Changes to an Antibody Fv Against a RelE Family Toxin from Deinococcus

The target is a type II toxin-antitoxin system toxin of the RelE family, from Deinococcus; the sequence used may be only one domain of it. The site poses a problem of mixed chemistry. Its helices present acidic residues (Glu30, Glu32, Glu36, Glu39) close to basic ones (Arg29, Arg37), with small alanines between them. Beside them lie a strand segment from Ser61 to Ala64 and loops that include Pro9, Asp44, Leu47 and Gly66. A binder must match charges of both signs while finding enough apolar surface to cover.

The binder is an antibody Fv, with residues numbered sequentially along each chain. All structures and outcomes here were computed, with affinity judged from predicted interfaces, and nothing has been measured. Each variant was compared with the working design, meaning the best design up to that point.

Target sequence: MTGPQATGPYQVNLTPKAVEMLEAVTDRREREALLERIEALAADPELQGKALLGELRGHRSVRAVGQRYRIVYRVIRDEVVVLVIGVGRRREGNRRDVYAQIERLDADEREK

Starting design: VH: DVQLQESGPSLVKPSQTLSLTCSVTGDSIFIDIVSWIRKFPGNRLEYMGYVNNDDITNYNPSLKSRISITRDTSKNQYYLDLNSVTTEDTATYYCANKLGKYWGQGTLVTVSA VL: DIVLTQSPATLSVTPGNSVSLSCRASQSVSNNLHWYQQKSHESPRLLIKFASQLLSGIPSRFSGSGSGTDFTLSINSVETEDFGMYFCQQLHSSHFTFGGGTKLEIK

A model of the two together, with the target as the first chain:
């Protein structure tokens, strides 16, 4: 079983839910900036964000588009993969908050 | 369009602190991570470090005792401080985003007695 | 530290001919290897990211290949505006480094 280094860049993958959340960003410029920030996770991803606690333990987040967005991801060292599991605005205390949305995902949604 | 521009003194004396500013204008939403890079006489490039929007820094280990990279969000400015300079720190200093898509025009700093 | 060794140091070429520039890493950097051009009195320009991905606006005569430790920048049919310095950069480890550069000059 060979690792992904044979076929392209350091793997930055998005779950189907993360793709859905990114597509929900209607401003094209903000979506482009988010994609560029996601791409930057391919380089040294464990040194970029802050480690999350509690329900999201094992995940990291970075700020994007200034302070408005969070990108939530985890690093799978064995596979040389960064898995982005969610993208969205920070709205503390709100159901639409990016962390609240991700916390409601089941295990399959966080991995696929 | 986004523009980055370096500013600061062109001459610094040995043992002093070199302080530079990177000003970001235009469409700043594309600048989430700012790096400092320098080019020595003889065309050698050295990556110095970065700061991101979480104020997380990453410094070149050879510089980590002397370097500080900070930012002021309200001004869209990023700062490089390099302490205790010597003539070996003479270089052209650039700011850029992490993947090098956007660069400032560079500023030459000479360290001389 | 990951050392990037570029060869040759200088490459003289007649416009219209094709060239290949080498960058070798002292240990694997996977595909986190990027190519820049720097002309006299200009800032570096990113040509290729992640070993092989050509940036928008860069002419298709530029291409990149390789993975792990051995990387190549190719220029098919060199044009006069292509002369200058070329650098590789790795972003794989926490201590990012550049290669020493290859000067492409007119023969």
């Amino acid at each position: 079983m060979t690792g992904p280094q044979a076929t392209g860049p350091y793997q930055v993958n998005l779950t189907p839910k993360a793709v859905e959340m990114l597509e929900a960003v209607t401003d094209r410029r903000e979506r482009e900036a988010l994609l560029e920030r996601i791409e930057a996770l391919a380089a040294d991803p464990e040194l970029q964000g802050k480690a999350l606690l509690g329900e999201l333990r094992g995940h990291r987040s970075v700020r994007a588009v200034g302070q408005r967005y969070r990108i939530v991801y985890r690093v799978i060292r064995d596979e040389v993969v960064v898995l982005v599991i969610g993208v969205g605005r920070r709205r503390e205390g709100n159901r639409r908050d990016v962390y609240a949305q991700i916390e409601r995902l089941d295990a399959d949604e966080r991995e696929k | 369009d986004v523009q980055l521009q370096e500013s600061g003194p062109s001459l610094v004396k040995p043992s002093q602190t070199l302080s530079l500013t990177c000003s970001v204008t235009g469409d700043s939403i594309f600048i989430d991570i700012v790096s400092w890079i320098r080019k020595f006489p003889g065309n050698r490039l050295e990556y110095m470090g970065y700061v991101n929007n979480d104020d997380i820094t990453n410094y070149n280990p050879s510089l980590k005792s002397r370097i500080s990279i900070t930012r002021d969000t309200s001004k869209n400015q990023y700062y490089l401080d390099l302490n205790s300079v010597t003539t070996e720190d003479t270089a052209t200093y650039y700011c850029a985003n992490k993947l090098g898509k956007y660069w400032g025009q560079g500023t030459l700093v000479t360290v001389s007695a | 530290d990951i050392v990037l060794t570029q060869s040759p140091a200088t490459l003289s070429v007649t416009p219209g001919n094709s060239v290949s520039l080498s960058c070798r890493a002292s240990q694997s950097v996977s595909n986190n290897l990027h190519w820049y051009q720097q002309k006299s009195h200009e800032s570096p320009r990113l040509l290729i990211k992640f070993a092989s991905q050509l940036l928008s606006g860069i002419p298709s005569r530029f291409s990149g290949s390789g993975s792990g430790t051995d990387f190549t920048l190719s220029i098919n049919s060199v044009e006069t505006e292509d002369f200058g310095m070329y650098f590789c950069q790795q972003l794989h480890s926490s201590h990012f480094t550049f290669g020493g550069g290859t000067k492409l000059e007119i023969k």

1. The first variant carried heavy Phe30Tyr, in CDR-H1. Its predicted affinity was lower, and the working design kept Phe30. That phenylalanine had lain against target Glu32 and Ala33. The variant's complex was not predicted reliably enough to show what Tyr30 did. The added polar hydroxyl may suit this spot less well than a purely apolar ring.

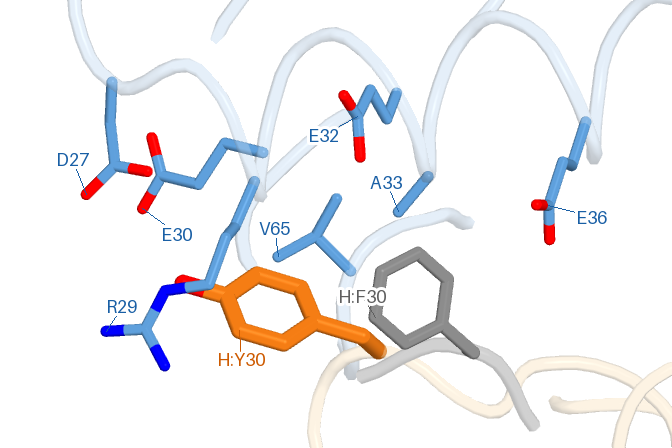
Heavy Phe30Tyr, with the old side chain in gray, the new one in orange and target residues including Glu32 and Ala33 in blue. Only one of the repeated predictions is pictured each time, with dashes for its possible hydrogen bonds; the discussion ignores those that don't recur across predictions.

2. Next came heavy Ile56Leu, in CDR-H2. Predicted affinity was essentially unchanged, so Ile56 stayed. The isoleucine had rested on target Gly49; Leu56 touched both Gln48 and Gly49, while heavy Asn53 lost its packing against Gly66. The two side chains are similar in size and equally apolar, which probably explains the small effect.

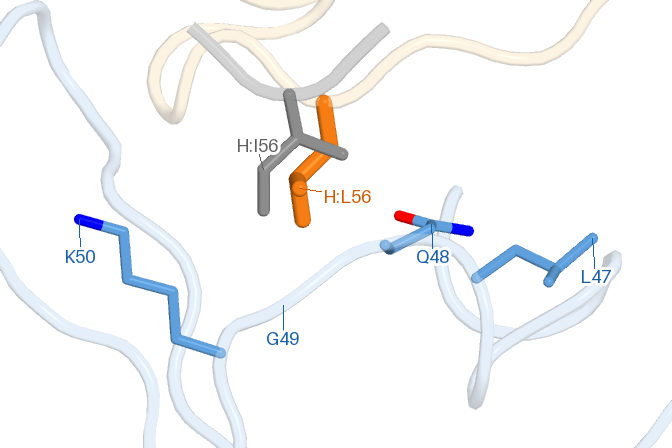
Heavy Ile56Leu near target Leu47, Gln48, Gly49 and Lys50.

3. Heavy Asp32Arg/light Ser94Thr paired a change in CDR-H1 with one in CDR-L3. Predicted affinity was much lower, and neither change was kept. Asp32 had packed on target Arg37 and Ala64 and hydrogen-bonded to the backbone of Val65 and Gly66, whereas Ser94 made only marginal contact with Asp44 and Leu47. No trustworthy placement of the variant emerged. Putting a positive charge beside Arg37 is a likely cause, though the pair was not separated.

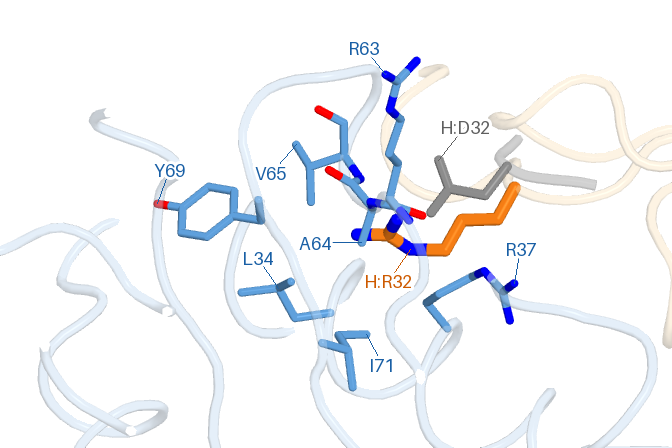
Heavy Asp32Arg, laid onto the earlier design's pose, near target Arg37, Arg63, Ala64 and Val65.

4. Heavy Asp32Leu/light Leu91Glu returned to the same CDR-H1 position and added a change in CDR-L3. Predicted affinity was lower, and the working design again stood. Light Leu91 had only grazed target Ala43 and Asp44. The new contacts could not be read with confidence. Leucine cannot replace the negative charge of Asp32 near Arg37, but Glu91, placed near acidic Asp44, may also have contributed.

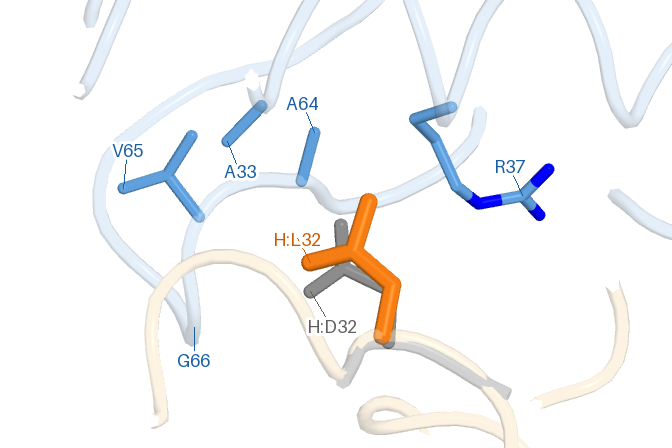
Heavy Asp32Leu, laid onto the earlier design's pose, near target Arg37, Ala64, Val65 and Gly66.

5. Three changes were combined in heavy Phe30Thr/light Lys49His/light Phe50His. The result was lower predicted affinity, and all three were dropped. Besides heavy Phe30 on Glu32 and Ala33, the working design had light Lys49, a framework residue, in a salt bridge with target Glu39, and light Phe50, in CDR-L2, against Glu39 and Ala42. The variant's own interface was too uncertain to interpret. Loss of apolar surface at heavy 30 and light 50 may have mattered, but the shares cannot be divided.

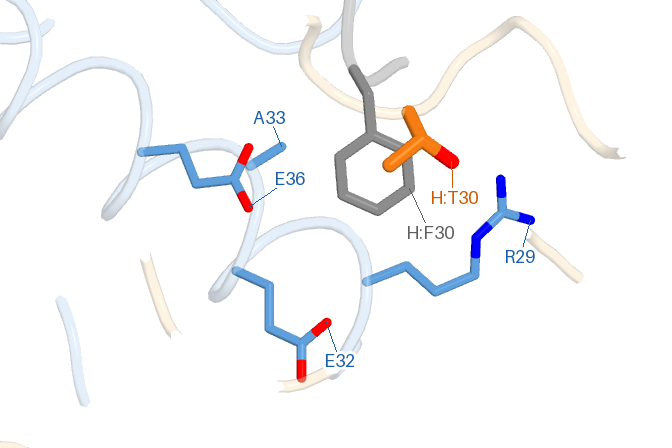
Heavy Phe30Thr near target Arg29, Glu32, Ala33 and Glu36.

6. Light Ser28Ala/light Leu91Arg/light His92Phe altered CDR-L1 once and CDR-L3 twice. Predicted affinity was lower, and the working design was retained. All three original residues had touched the target only lightly: Ser28 at Gln5, Leu91 at Ala43 and Asp44, and His92 at Asp44. With no dependable pose for the variant, the contacts do not show which change did the harm.

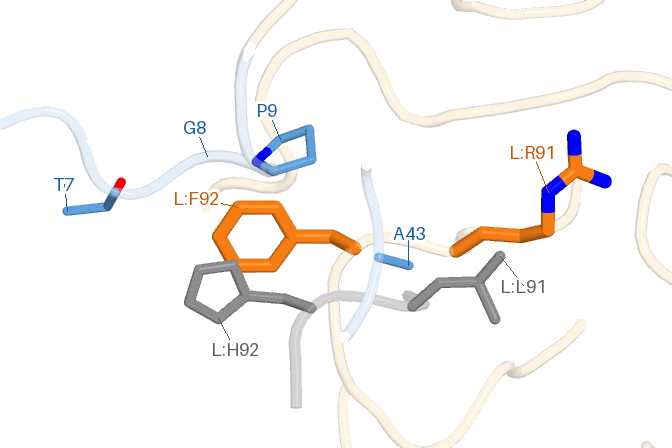
Light His92Phe and light Leu91Arg near target Thr7, Gly8, Pro9 and Ala43.

7. Heavy Ile29Met/light Asn32Met/light Leu55Ala touched CDR-H1, CDR-L1 and CDR-L2. Predicted affinity was higher, and all three changes entered the working design. Heavy Met29 kept its contact with target Arg29 and Ala33, giving up Val65 and gaining Glu30. Light Asn32 had only brushed Ala42 and Ala43, while Met32 packed on Pro9 and Ala43. Light position 55 had no steady contact before or after. The larger apolar side chain at light 32 may have helped, but no single change can be credited.

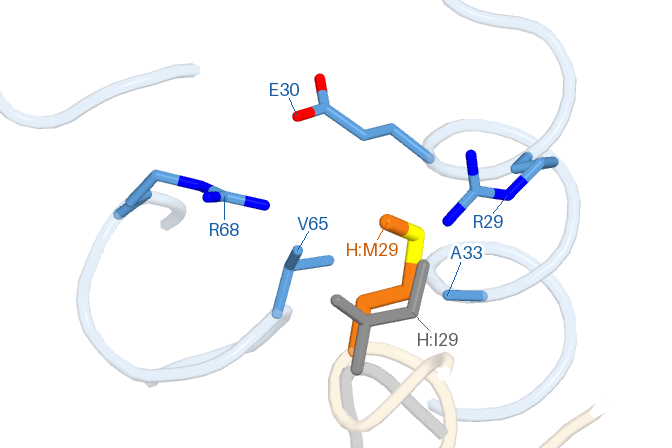
Heavy Ile29Met near target Arg29, Glu30, Ala33, Val65 and Arg68.

8. Heavy Lys98Val/light Met32Gln/light Phe96His was built on that new design, with changes in CDR-H3, CDR-L1 and CDR-L3. Predicted affinity was lower, and none was kept. Lys98 had hydrogen-bonded to the backbone of target Ala43, and Val98 made no steady contact. Gln32 merely grazed Ala42, and His96 lost the packing that Phe96 had on Asp44. Heavy Leu99 moved its contact from Ala40 to Glu36, and heavy Met29 lost Ala33. Weaker contact at all three changed positions fits the result without identifying a main cause.

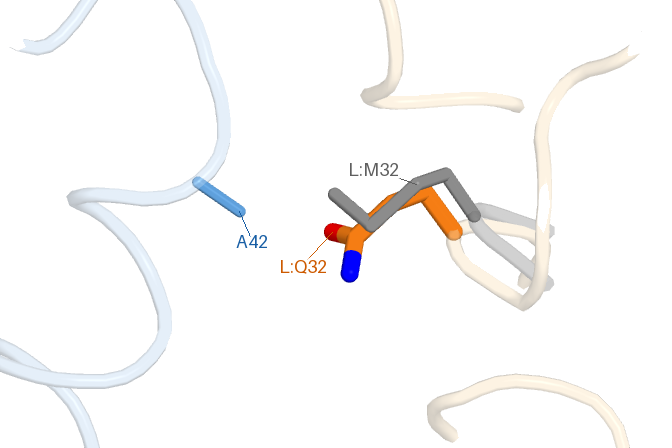
Light Met32Gln near target Ala42, with the old binder laid onto the new pose.

9. Heavy Lys101Gly/light Met32Thr combined CDR-H3 with CDR-L1. Predicted affinity was much lower, so Lys101 and Met32 remained. Lys101 had formed a salt bridge with target Glu36, and Met32 had covered Pro9 and Ala43. The variant gave no reliable interface. Glycine has no side chain to supply the lost charge, a plausible reason for much of the drop, although Thr32 was changed alongside it.

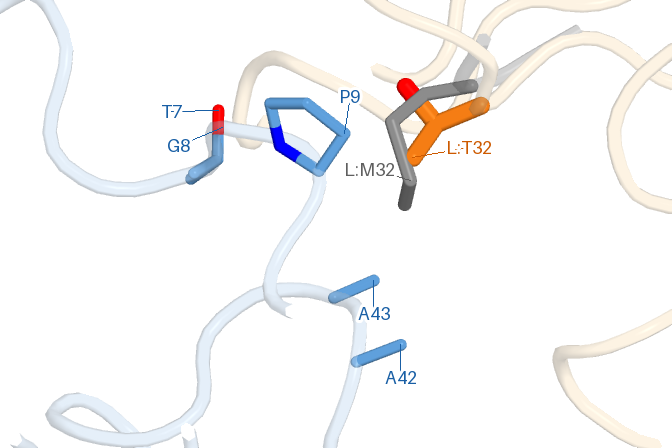
Light Met32Thr, laid onto the earlier design's pose, near target Thr7, Gly8, Pro9, Ala42 and Ala43.

10. Heavy Asp27Leu was a single change in CDR-H1. Predicted affinity was much lower, and Asp27 was kept. It had formed a salt bridge with target Arg29. Although the variant's pose was unreliable, leucine carries no charge to pair with the arginine, which probably accounts for the loss.

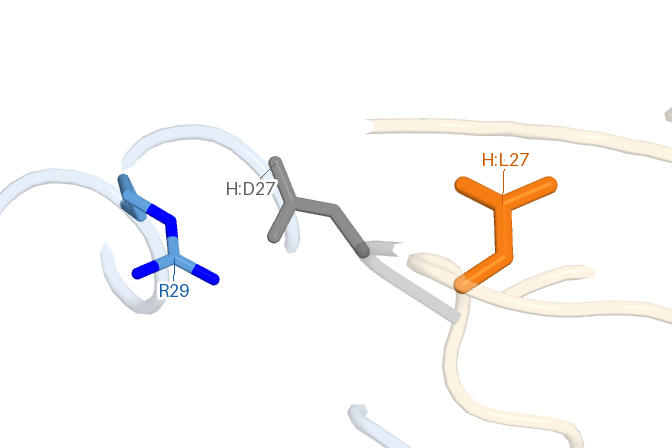
Heavy Asp27Leu, laid onto the earlier design's pose, near target Arg29.

11. Light Met32Gln/light Phe96His repeated two of the changes from variant 8, this time with heavy Lys98 intact. Predicted affinity was again lower, and the working design was unaltered. Thus the light-chain pair was unfavorable even without Lys98Val. Gln32 only skimmed target Glu39, and His96 had no steady contact. Heavy Met29 also shifted, leaving Arg29, Glu30 and Ala33 for Arg68 and a backbone hydrogen bond with Gly66. Polar Gln32 may cover the apolar surface less well than methionine, but His96 was not tested apart from it.

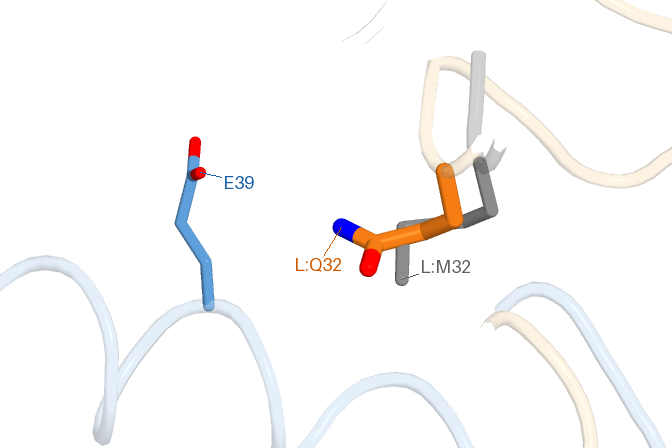
Light Met32Gln near target Glu39, with the old binder laid onto the new pose.

12. Light His95Asn changed one residue in CDR-L3. Predicted affinity was essentially the same, and His95 stayed. Neither side chain had a steady contact with the target, consistent with so small an effect.

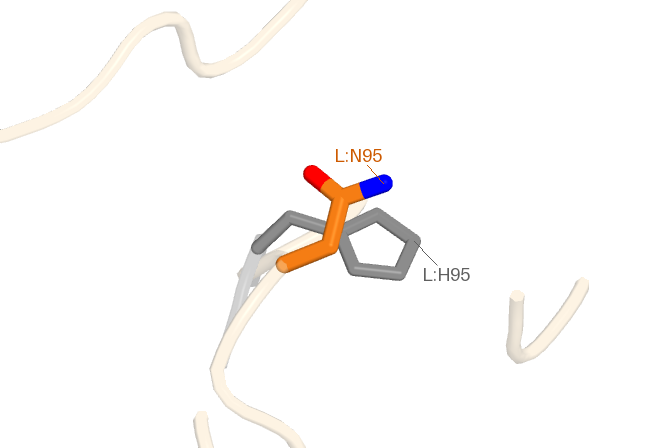
Light His95Asn, with no target residue close enough to be drawn.

13. Heavy Lys98Leu, in CDR-H3, was also tested alone. Predicted affinity was higher, and Leu98 joined the working design. The hydrogen bond from Lys98 to the backbone of target Ala43 was gone, replaced by slight contact with Ala40 and Ala43, while heavy Asn52 gained a hydrogen bond to the backbone of Gln48. An apolar side chain may suit these alanines better than a charged one, though the modest new contacts do not fully explain the gain.

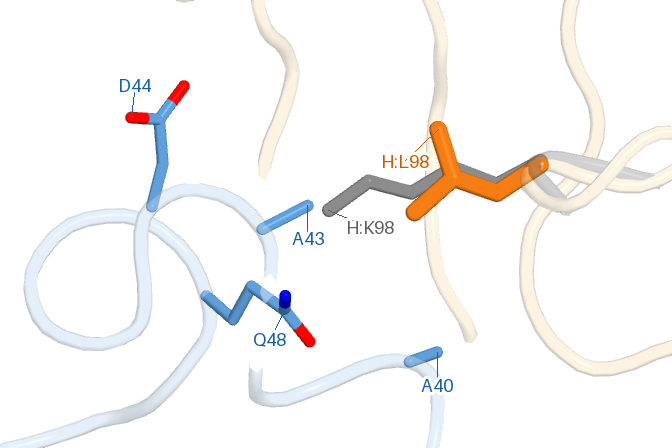
Heavy Lys98Leu near target Ala40, Ala43, Asp44 and Gln48.

14. Heavy Ser28Val/light Phe96His joined a change in CDR-H1 to one in CDR-L3. Predicted affinity was higher, and both changes were carried forward. Light Phe96 had by then made only marginal contact with target Ala43 and Asp44; His96 hydrogen-bonded to Asp44. Heavy Tyr50 also gained a hydrogen bond to Asp44, and heavy Asn58 packed on Leu47. A polar ring may suit the acidic Asp44 better in this setting. Heavy 28 had no steady contact before or after, so its share is unexplained.

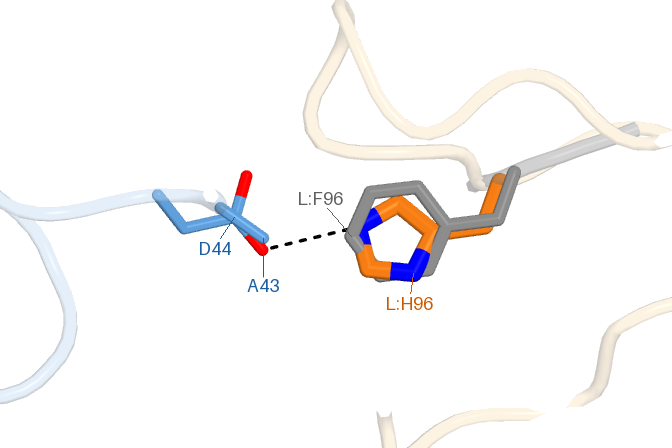
Light Phe96His near target Ala43 and Asp44.

15. Heavy Ile33Leu/heavy Asn58Ala/heavy Leu99Ile altered all three heavy-chain CDRs. Predicted affinity was lower, and the changes were discarded. Leu33 still packed on target Arg37, but Ala58 lost Leu47, and Ile99 kept Ala40 while losing Glu39. Heavy Asn53 and Asp54 also lost contacts, with Gly66 and the Arg63 backbone respectively. The shorter Ala58 side chain may be part of the reason, but the three changes were not separated.

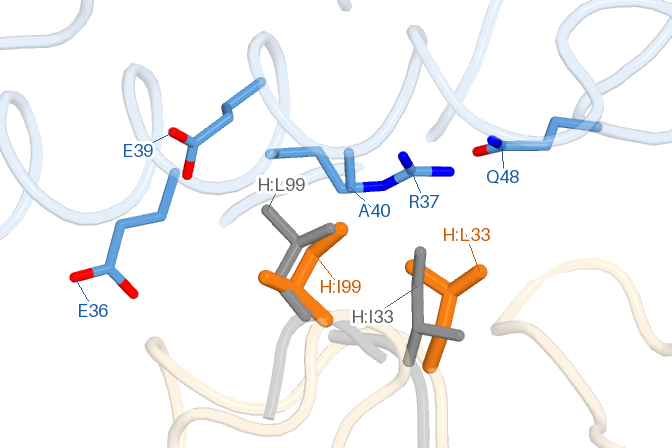
Heavy Ile33Leu and heavy Leu99Ile near target Glu36, Arg37, Glu39, Ala40 and Gln48.

The best design overall was variant 14, with a predicted affinity much higher than that of the starting design. It carries heavy Ser28Val/heavy Ile29Met/heavy Lys98Leu/light Asn32Met/light Leu55Ala/light Phe96His.

Final design: VH: DVQLQESGPSLVKPSQTLSLTCSVTGDVMFIDIVSWIRKFPGNRLEYMGYVNNDDITNYNPSLKSRISITRDTSKNQYYLDLNSVTTEDTATYYCANLLGKYWGQGTLVTVSA VL: DIVLTQSPATLSVTPGNSVSLSCRASQSVSNMLHWYQQKSHESPRLLIKFASQLASGIPSRFSGSGSGTDFTLSINSVETEDFGMYFCQQLHSSHHTFGGGTKLEIK

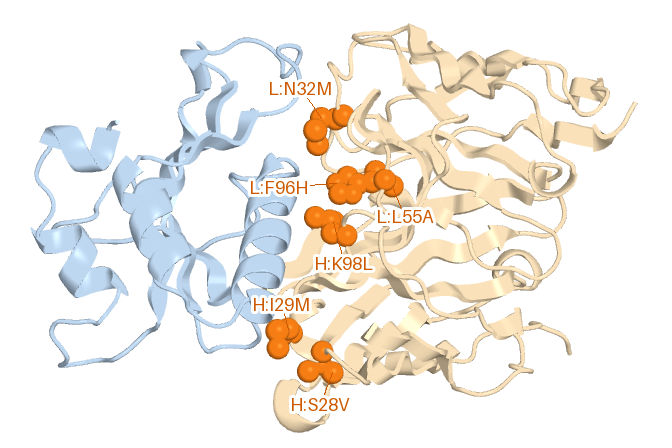
The whole final complex, with the target in pale blue, the binder in pale orange and the side chains that differ from the start as orange spheres.

What this target wants, as far as the predictions go, is matched charge around well-placed apolar cover. They favor an acidic residue at heavy 27, facing target Arg29, the clearest single result. They also favor aspartate at heavy 32, near Arg37; arginine and leucine both fared worse there, each with a second change. A basic residue at heavy 101, facing Glu36, and another at light 49, facing Glu39, look valuable, but neither was tested alone.

For apolar cover, the predictions favor phenylalanine at heavy 30 over tyrosine, and leucine over lysine at heavy 98. Methionine at light 32 is supported by the variants that replaced it, always in company with other changes. Heavy 56 accepts either isoleucine or leucine. At light 96, histidine appeared in both weaker and stronger variants, so its value seems to depend on its surroundings. Heavy Asn52, Asn53 and Asp54 hold the Gln48, Gly66 and Arg63 region in the model but were never changed, so their importance is untested.

The predictions advise against removing or reversing the negative charges that face the arginines, and against adding polarity at heavy 30. Changes at light 91 to either charge came only in weaker variants, which calls for caution rather than a firm rule.